Biochemist: The target is a DUF6140 family protein from Bacteroidales: MALFKVSVIRSYRGPSVVIEPGMSVQVSQFQLIDPVCFNGGQSVQDAFMRIYGIDLKKAGLLNVAYLRSERIG

The starting binder is an antibody Fv: VH: QVQLVQSGAEVRKPGASTKVSCKASGYGVEYATFHWVRQAPGQGLEWMGIIDYRFGTTTYAQKLQGRVTMTRDTSTSTVYMELSSLRSEDTAVYYCARNNVEPPYPNDGFAYWGQGTLVTVSS VL: QSVLTQPSSVSGTPGQRVTISCSGSSSNIGVFLVNWYQQLPGTAPKLLIYGNSNRPSGVPDRFSGSKSGTSASLAISGLQSEDEADYYCAAVDISTASFVFGGGTKLTVL

Backbone model:
């Protein structure tokens, strides 16, 4: 299992969603693929929903223009 | 204009090693993961393993563990696959492949493939 | 030995619709997305479908993918002679901690 930190790297302000640099989640997975890309980014989507109440997929923010992954364990 | 260009065909004897290169260019190479996939003559595709380009960390197919090594050289944008203790069953075309990391639809599909490298193991 | 099972061959005539099945389990297709690859004779594979049903740019809309339970299906409508190729489903398999390909299906256009 690998542990990743997925951070917001670009601000977005929309009608129902705001994200800013400094927001982050941690996700674990057994594959070394970027969590934003792995399995449709589902672990990142679920973590942002759980921690921030943000639906990244609905807002069109689940991608590498807004999110950066780094392996931390 | 992502491109993966592989090294040329090789002939090796049983017990030797082979090292195949895959030079990458285009958007997002540093964030991509690279896969090696082989195909024996007349057979299907077999996944061999994955390397994270940025950190060089790897996971190998269990049946190849101990014989395969994947590395990368960030100064030349090249990934490598080395297979040791070659057997006749290792005769195959070896492909490198990587995922798409471009917005808006990054995914884990093998979106880009090299042209393939035939490695023939014969006595 | 593939953990994803495909028919070894299917055939059809120009203009018809064919489907290629891919049977897996709860350790792969049941929990992970399915990708499909087309391999034309003498060429490298090409990503045809990702994320169960999405087409990469340049793939005609007559190719479609779907998933139900632990099985996936590739459908090709309006069959053309250039569709004659090998087709592979693929998914992550947790039990082997790897990506796995189906055994492949040779499509013949009669």
């Amino acid at each position: 299992m690998a542990l990743f930190k997925v951070s917001v790297i670009r601000s977005y302000r929309g009608p129902s969603v705001v994200i800013e640099p400094g927001m982050s989640v941690q996700v674990s997975q057994f594959q070394l693929i970027d969590p934003v890309c792995f399995n449709g980014g589902q672990s990142v989507q679920d973590a942002f929903m759980r921690i921030y109440g943000i639906d990244l997929k609905k807002a069109g923010l689940l991608n590498v223009a807004y999110l950066r992954s780094e392996r931390i364990g | 204009q992502v491109q993966l260009v592989q090294s040329g065909a090789e002939v090796r004897k049983p017990g030797a090693s082979t090292k195949v290169s895959c030079k990458a260019s285009g958007y997002g190479v540093e964030y991509a993961t690279f896969h090696w996939v082989r195909q024996a003559p007349g057979q299907g595709l077999e996944w061999m393993g994955i390397i994270d380009y940025r950190f060089g960390t790897t996971t190998y197919a269990q049946k190849l563990q101990g014989r395969v090594t994947m590395t990368r050289d960030t100064s030349t944008s090249t990934v490598y696959m080395e297979l040791s203790s070659l057997r006749s069953e290792d005769t195959a075309v070896y492909y490198c492949a990587r995922n798409n990391v471009e917005p808006p639809y990054p995914n884990d599909g093998f979106a880009y493939w090299g042209q393939g490298t035939l490695v023939t193991v014969s006595s | 030995q593939s953990v994803l099972t495909q028919p070894s061959s299917v055939s059809g005539t120009p203009g018809q619709r064919v489907t290629i099945s891919c049977s897996g389990s709860s350790s792969n297709i049941g929990v992970f997305l399915v990708n499909w690859y087309q391999q034309l004779p003498g060429t490298a594979p090409k990503l045809l479908i990702y994320g169960n049903s999405n087409r990469p740019s340049g793939v005609p809309d007559r190719f479609s993918g779907s998933k139900s339970g632990t099985s996936a299906s590739l459908a090709i409508s309006g069959l053309q002679s250039e569709d004659e190729a090998d087709y592979y489903c693929a998914a992550v398999d947790i039990s082997t901690a790897s990506f796995v390909f189906g055994g492949g299906t040779k499509l013949t256009v009669l």

Where do they meet?

Structural biologist: Mainly along target loops spanning F30 to N39 and N63 to A65, plus R68 on a strand. Binder residues carry HC or LC, for heavy or light chain; unprefixed residues are the target's. Numbering is sequential along each chain. All structures and binding effects here are computed, with no experimental test.

Biochemist: Would LC L33→T with LC A97→S be worth keeping?

Structural biologist: Not especially; predicted binding barely changes. Threonine preserves leucine's packing and backbone hydrogen bond with N39. Serine trades packing against F30 for a backbone hydrogen bond to Q31. The starting design remains the running best.

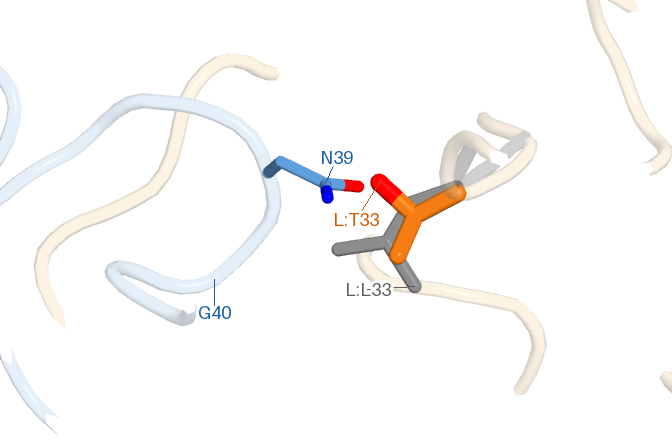
LC L33→T near N39 and G40, with the old side chain gray, the new orange and target residues blue. These views use one predicted model apiece and draw its polar contacts as dashes; only those that persist from model to model count as bonds in the text.

Biochemist: Do HC T33→F and HC P103→N compromise binding?

Structural biologist: Yes, severely, in the prediction. HC T33 rested against I33, and HC P103 against N63 and A65. No reliable pose emerges, though phenylalanine may be too bulky beside I33. Neither substitution is kept.

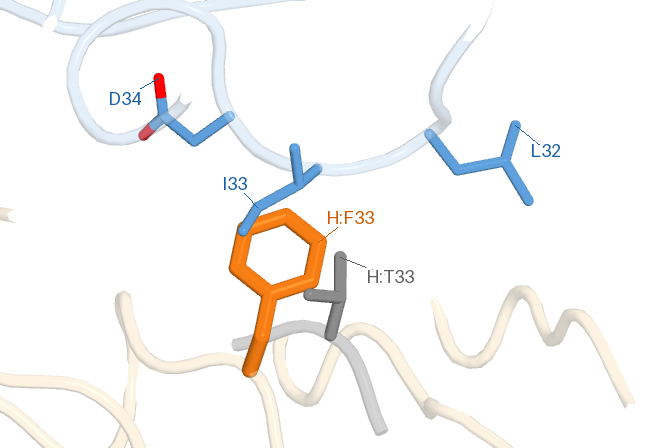
HC T33→F near L32, I33 and D34.

Biochemist: Would HC T57→H, LC S98→I and LC F99→S strengthen the grip?

Structural biologist: No, the modelled grip weakens, so they are dropped. Histidine packs more fully against L32 and R71, and isoleucine against Q31. But LC F99's contact with I33 disappears, as does some packing on F30. Those hydrophobic losses may outweigh the gains.

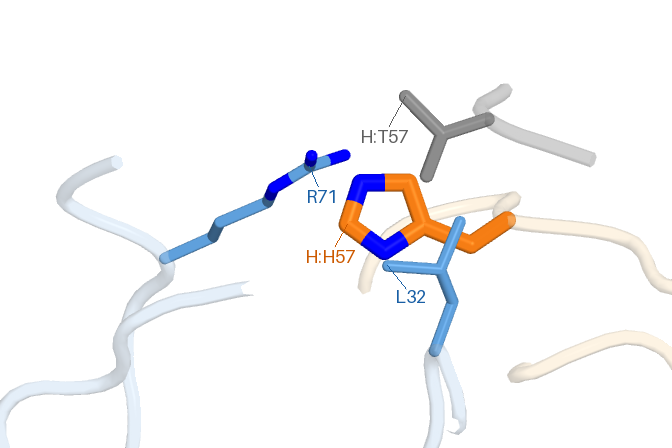
HC T57→H near L32 and R71.

Biochemist: Are HC T57→V, HC N99→F and HC P104→T worth adopting?

Structural biologist: No, predicted binding declines sharply. The original residues only graze the target, and the variant cannot be placed with confidence, so the contacts don't explain this round.

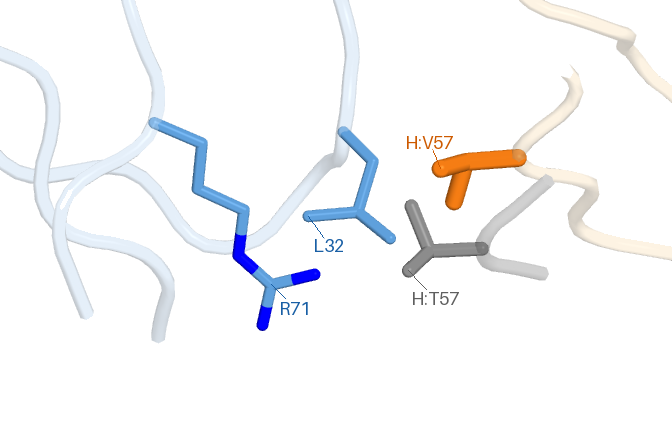
HC T57→V near L32 and R71.

Biochemist: Do HC P104→Y and HC D108→F compromise binding relative to the running best?

Structural biologist: Yes, the computed loss is large, and both are discarded. HC D108 lay against F38 and hydrogen-bonded to the backbones of C37 and N39. An aromatic ring may not suit that polar niche, but the pose is uncertain and either substitution could be responsible.

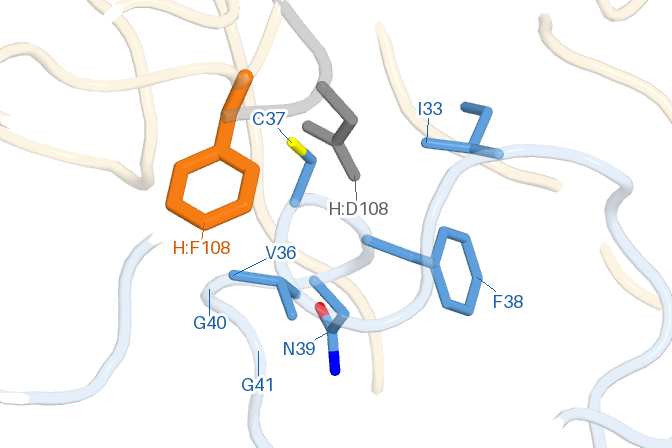
HC D108→F laid onto the earlier pose, near C37, F38 and N39.

Biochemist: Would HC N99→G, HC P106→G and LC F32→G tighten the hold?

Structural biologist: No, the predicted hold is far weaker, so none stays. HC P106 contacted C37 and N63, while LC F32 met F30, F38 and N39. Glycines remove those side chains and may loosen the loops; no dependable pose remains.

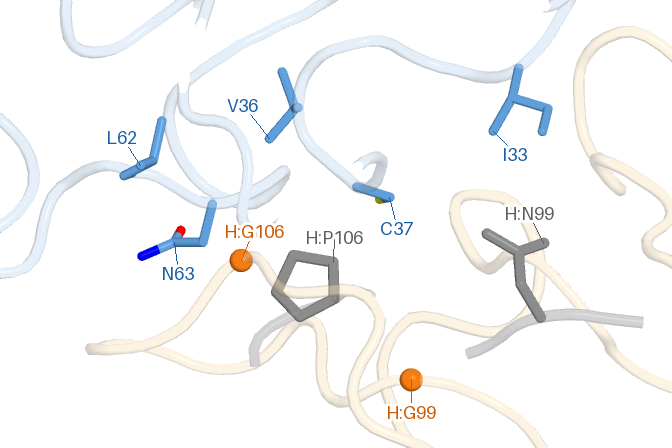
HC P106→G and HC N99→G near I33, C37 and N63.

Biochemist: If HC T33→S, HC Y53→I and LC F32→Q were adopted, would they be worth keeping?

Structural biologist: Yes, predicted binding improves, making this the running best. Serine still meets I33, HC 53 has no stable contact either way, and glutamine merely brushes F38 and N39 where phenylalanine packed. Elsewhere, HC W47 and HC I50 gain packing on L32, and HC R54 on R68, while HC D108's bond to N39 is among the losses. The smaller serine may let the heavy chain settle closer, but no substitution is isolated.

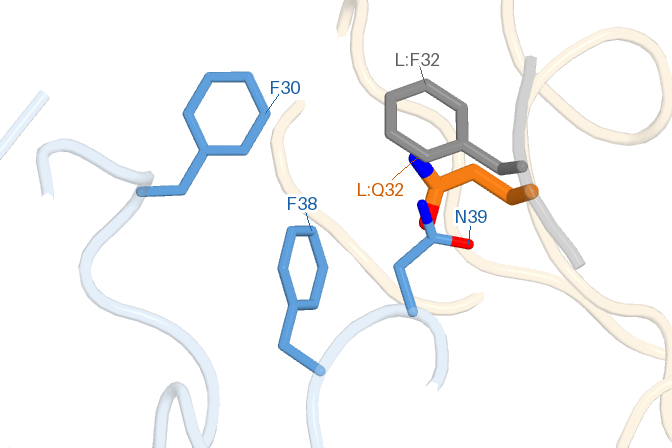
LC F32→Q near F30, F38 and N39.

Biochemist: Do HC P106→A and HC N107→H compromise binding?

Structural biologist: No, they bring a large predicted improvement and join the running best. Alanine keeps proline's contact with N63, adds V36, and forms a backbone-to-backbone hydrogen bond with L62. HC V101 gains a similar bond with V64, while HC 107 only grazes C37 before and after. Replacing proline frees a backbone NH, which plausibly helps CDR-H3 pair with this target loop, although histidine may contribute.

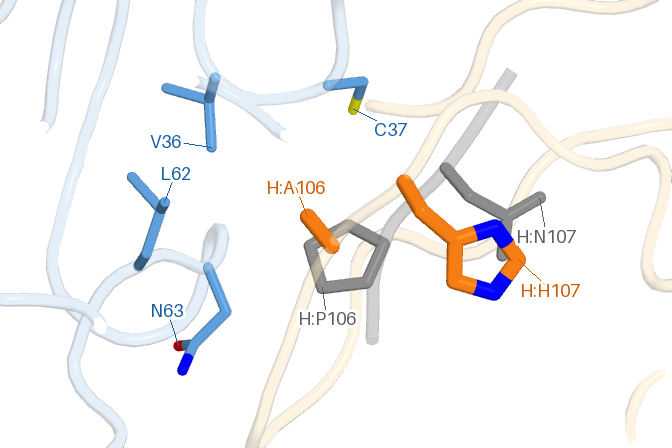
HC P106→A and HC N107→H near V36, C37, L62 and N63.

Biochemist: Would HC F55→L, HC V101→I and HC Y105→K strengthen the grip?

Structural biologist: No, the modelled grip weakens greatly, and they are set aside. HC F55 skimmed S69, HC V101 held V64, and HC Y105 lay against K57. Lysine might repel K57, but there is no trustworthy pose to confirm it.

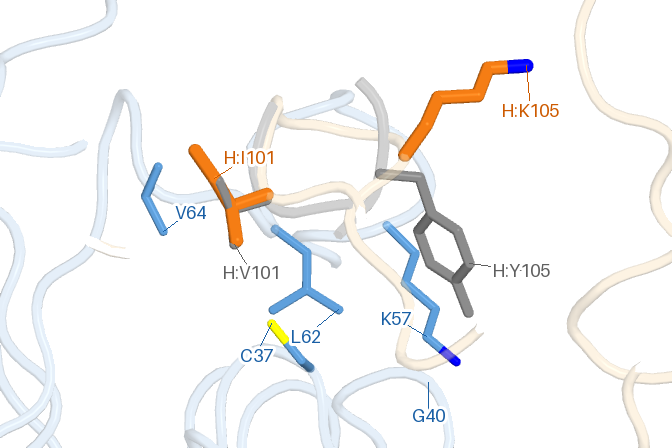
HC V101→I and HC Y105→K laid onto the earlier pose, near K57, L62 and V64.

Biochemist: Would HC R54→Q with LC L33→N be worth keeping?

Structural biologist: Yes, computed binding improves, and both enter the running best. Glutamine gives up packing on R68 and a hydrogen bond to S69, but removes a positive charge beside R68. Asparagine retains leucine's contacts with N39 and adds hydrogen bonds to its side chain and backbone. Less repulsion and better polar pairing could both help.

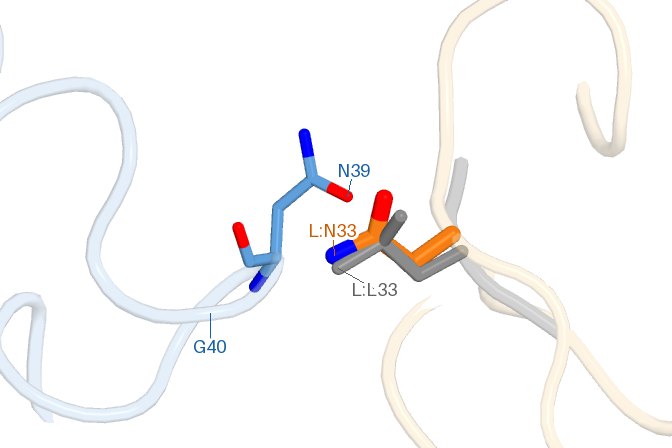
LC L33→N near N39 and G40.

Biochemist: Do HC S33→L, HC T57→R and LC S98→D compromise binding?

Structural biologist: Yes, heavily, by prediction, so none is retained. HC S33 contacted I33, HC T57 hydrogen-bonded to Q31, and LC S98 brushed L32. The new pose is unresolved; crowding at I33 or charges near hydrophobic L32 might be responsible.

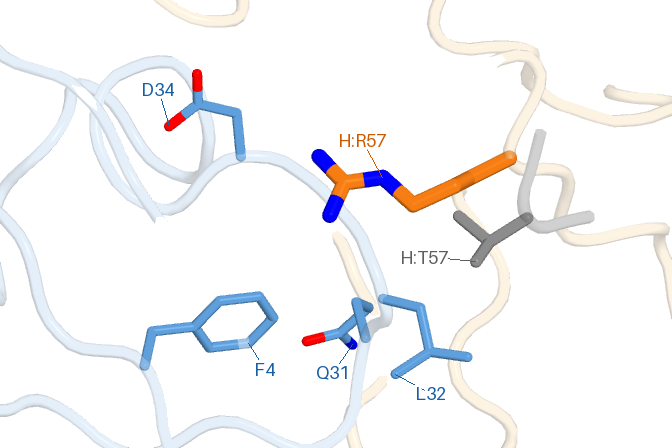
HC T57→R near Q31, L32 and D34.

Biochemist: Would HC S33→T and LC Q32→S strengthen binding?

Structural biologist: No, predicted binding is much weaker, and the running best stands. Threonine makes only glancing contact with I33, which HC N99 loses and LC F99 gains. LC 32 switches from N39 to F38, and LC A97 leaves F30. Even an added methyl may disturb the fit around I33, though the light-chain change could matter as much.

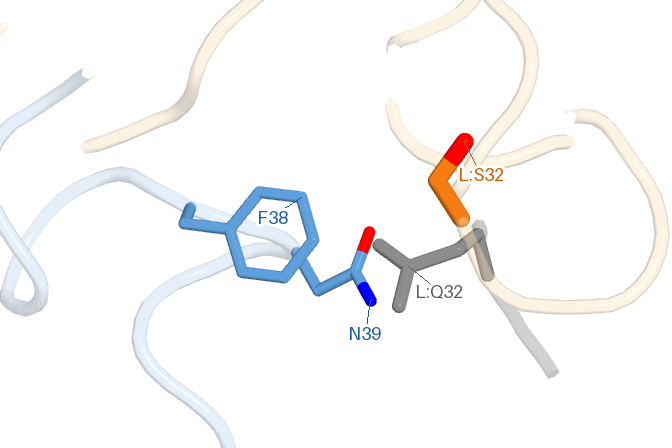
LC Q32→S near F38 and N39.

Biochemist: Are HC Y105→S and LC N33→F worth adopting?

Structural biologist: No, expected binding falls steeply. No convincing pose is found, but serine lacks the ring that lay against K57, and phenylalanine cannot reproduce asparagine's side-chain hydrogen bonding with N39.

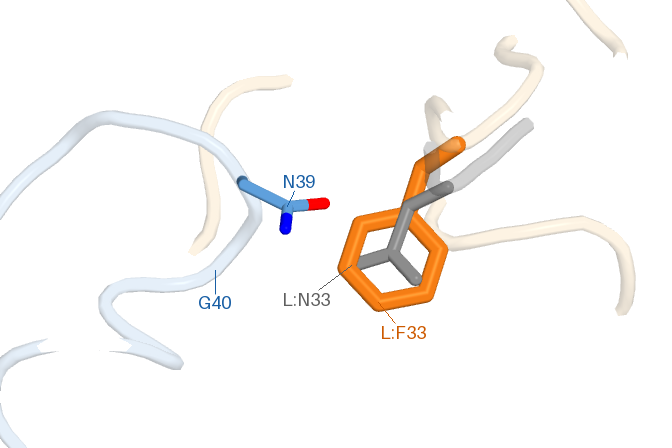
LC N33→F near N39 and G40.

Biochemist: Do HC V101→T and LC N33→Y compromise binding?

Structural biologist: Yes, modelled binding suffers greatly, so both are dropped. Threonine puts a hydroxyl where valine packed against V64, and tyrosine replaces the compact amide facing N39. Either could be a mismatch, though the binder's placement is uncertain.

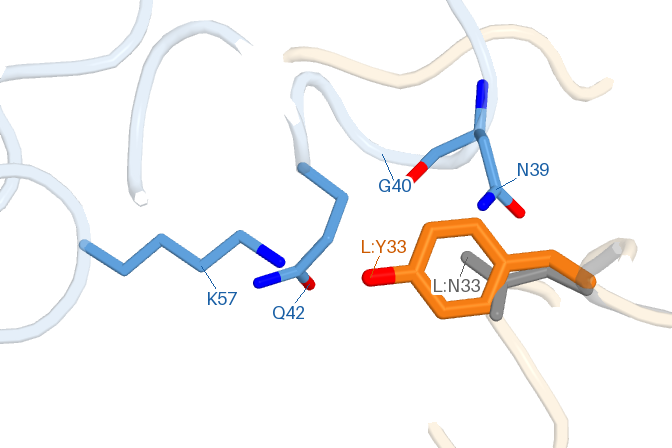
LC N33→Y laid onto the earlier pose, near N39, G40, Q42 and K57.

Biochemist: Would HC V101→I and HC P104→L tighten the grip?

Structural biologist: No, the predicted grip is far weaker, and neither is kept. HC V101 and HC P104 made backbone hydrogen bonds with V64 and N63, respectively; their replacements make no lasting contact. The pose shifts, and HC Y31 loses V64 and R68, suggesting little room for larger side chains here.

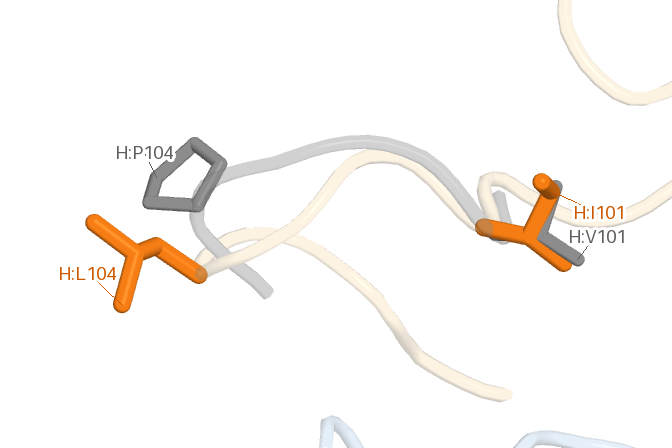
HC P104→L and HC V101→I, with the old binder laid onto the new pose.

Biochemist: Would HC Y27→I, HC Y31→Q and HC I50→R be worth keeping?

Structural biologist: No, computed binding drops sharply. HC Y27 only skimmed the target, but HC Y31 packed against V64 and hydrogen-bonded to R68, and HC I50 covered L32 and I33. Without a reliable pose, losing the HC Y31 ring and putting charge against a hydrophobic patch remain tentative explanations.

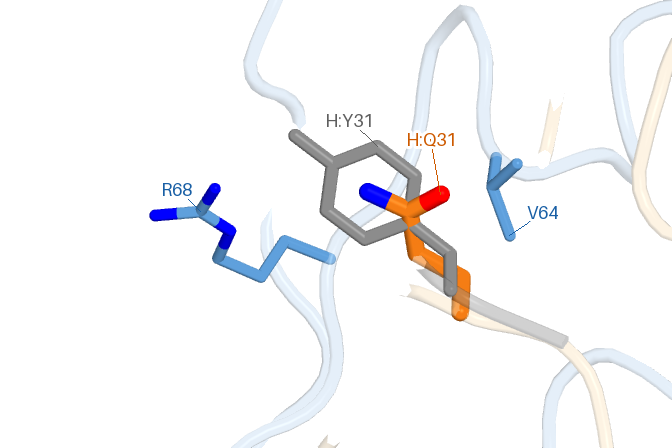
HC Y31→Q near V64 and R68.

Biochemist: Which design comes out best overall?

Structural biologist: The one carrying HC T33→S, HC Y53→I, HC R54→Q, HC P106→A, HC N107→H, LC F32→Q and LC L33→N. Its interface is confidently modelled, and its predicted binding far exceeds the starting design's: VH: QVQLVQSGAEVRKPGASTKVSCKASGYGVEYASFHWVRQAPGQGLEWMGIIDIQFGTTTYAQKLQGRVTMTRDTSTSTVYMELSSLRSEDTAVYYCARNNVEPPYAHDGFAYWGQGTLVTVSS VL: QSVLTQPSSVSGTPGQRVTISCSGSSSNIGVQNVNWYQQLPGTAPKLLIYGNSNRPSGVPDRFSGSKSGTSASLAISGLQSEDEADYYCAAVDISTASFVFGGGTKLTVL

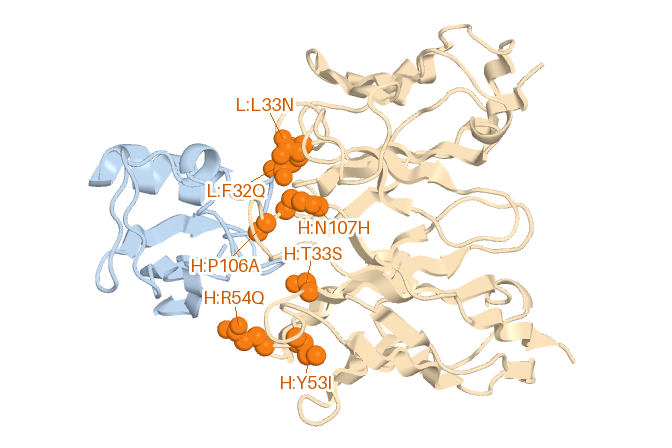
The whole final complex, with the target pale blue, the binder pale orange and changed side chains as orange spheres.

Biochemist: What does this target want from a binder?

Structural biologist: The predictions favor a CDR-H3 that pairs with the target's backbone: HC V101 with V64, HC A106 with L62 and HC D108 with C37, supported by HC P103 and HC P104 at N63. They favor aromatic rings at HC 31 and HC 105, against R68 and K57. The L32 and I33 patch suits hydrophobic HC I50 beside small HC S33, while N39 suits amides at LC 32 and LC 33.

Because substitutions came in groups, the cautions are inferences: avoid bulk at HC 33, aromatics at LC 33, proline at HC 106, replacing HC V101 or HC P104, and positive charge facing K57 or R68.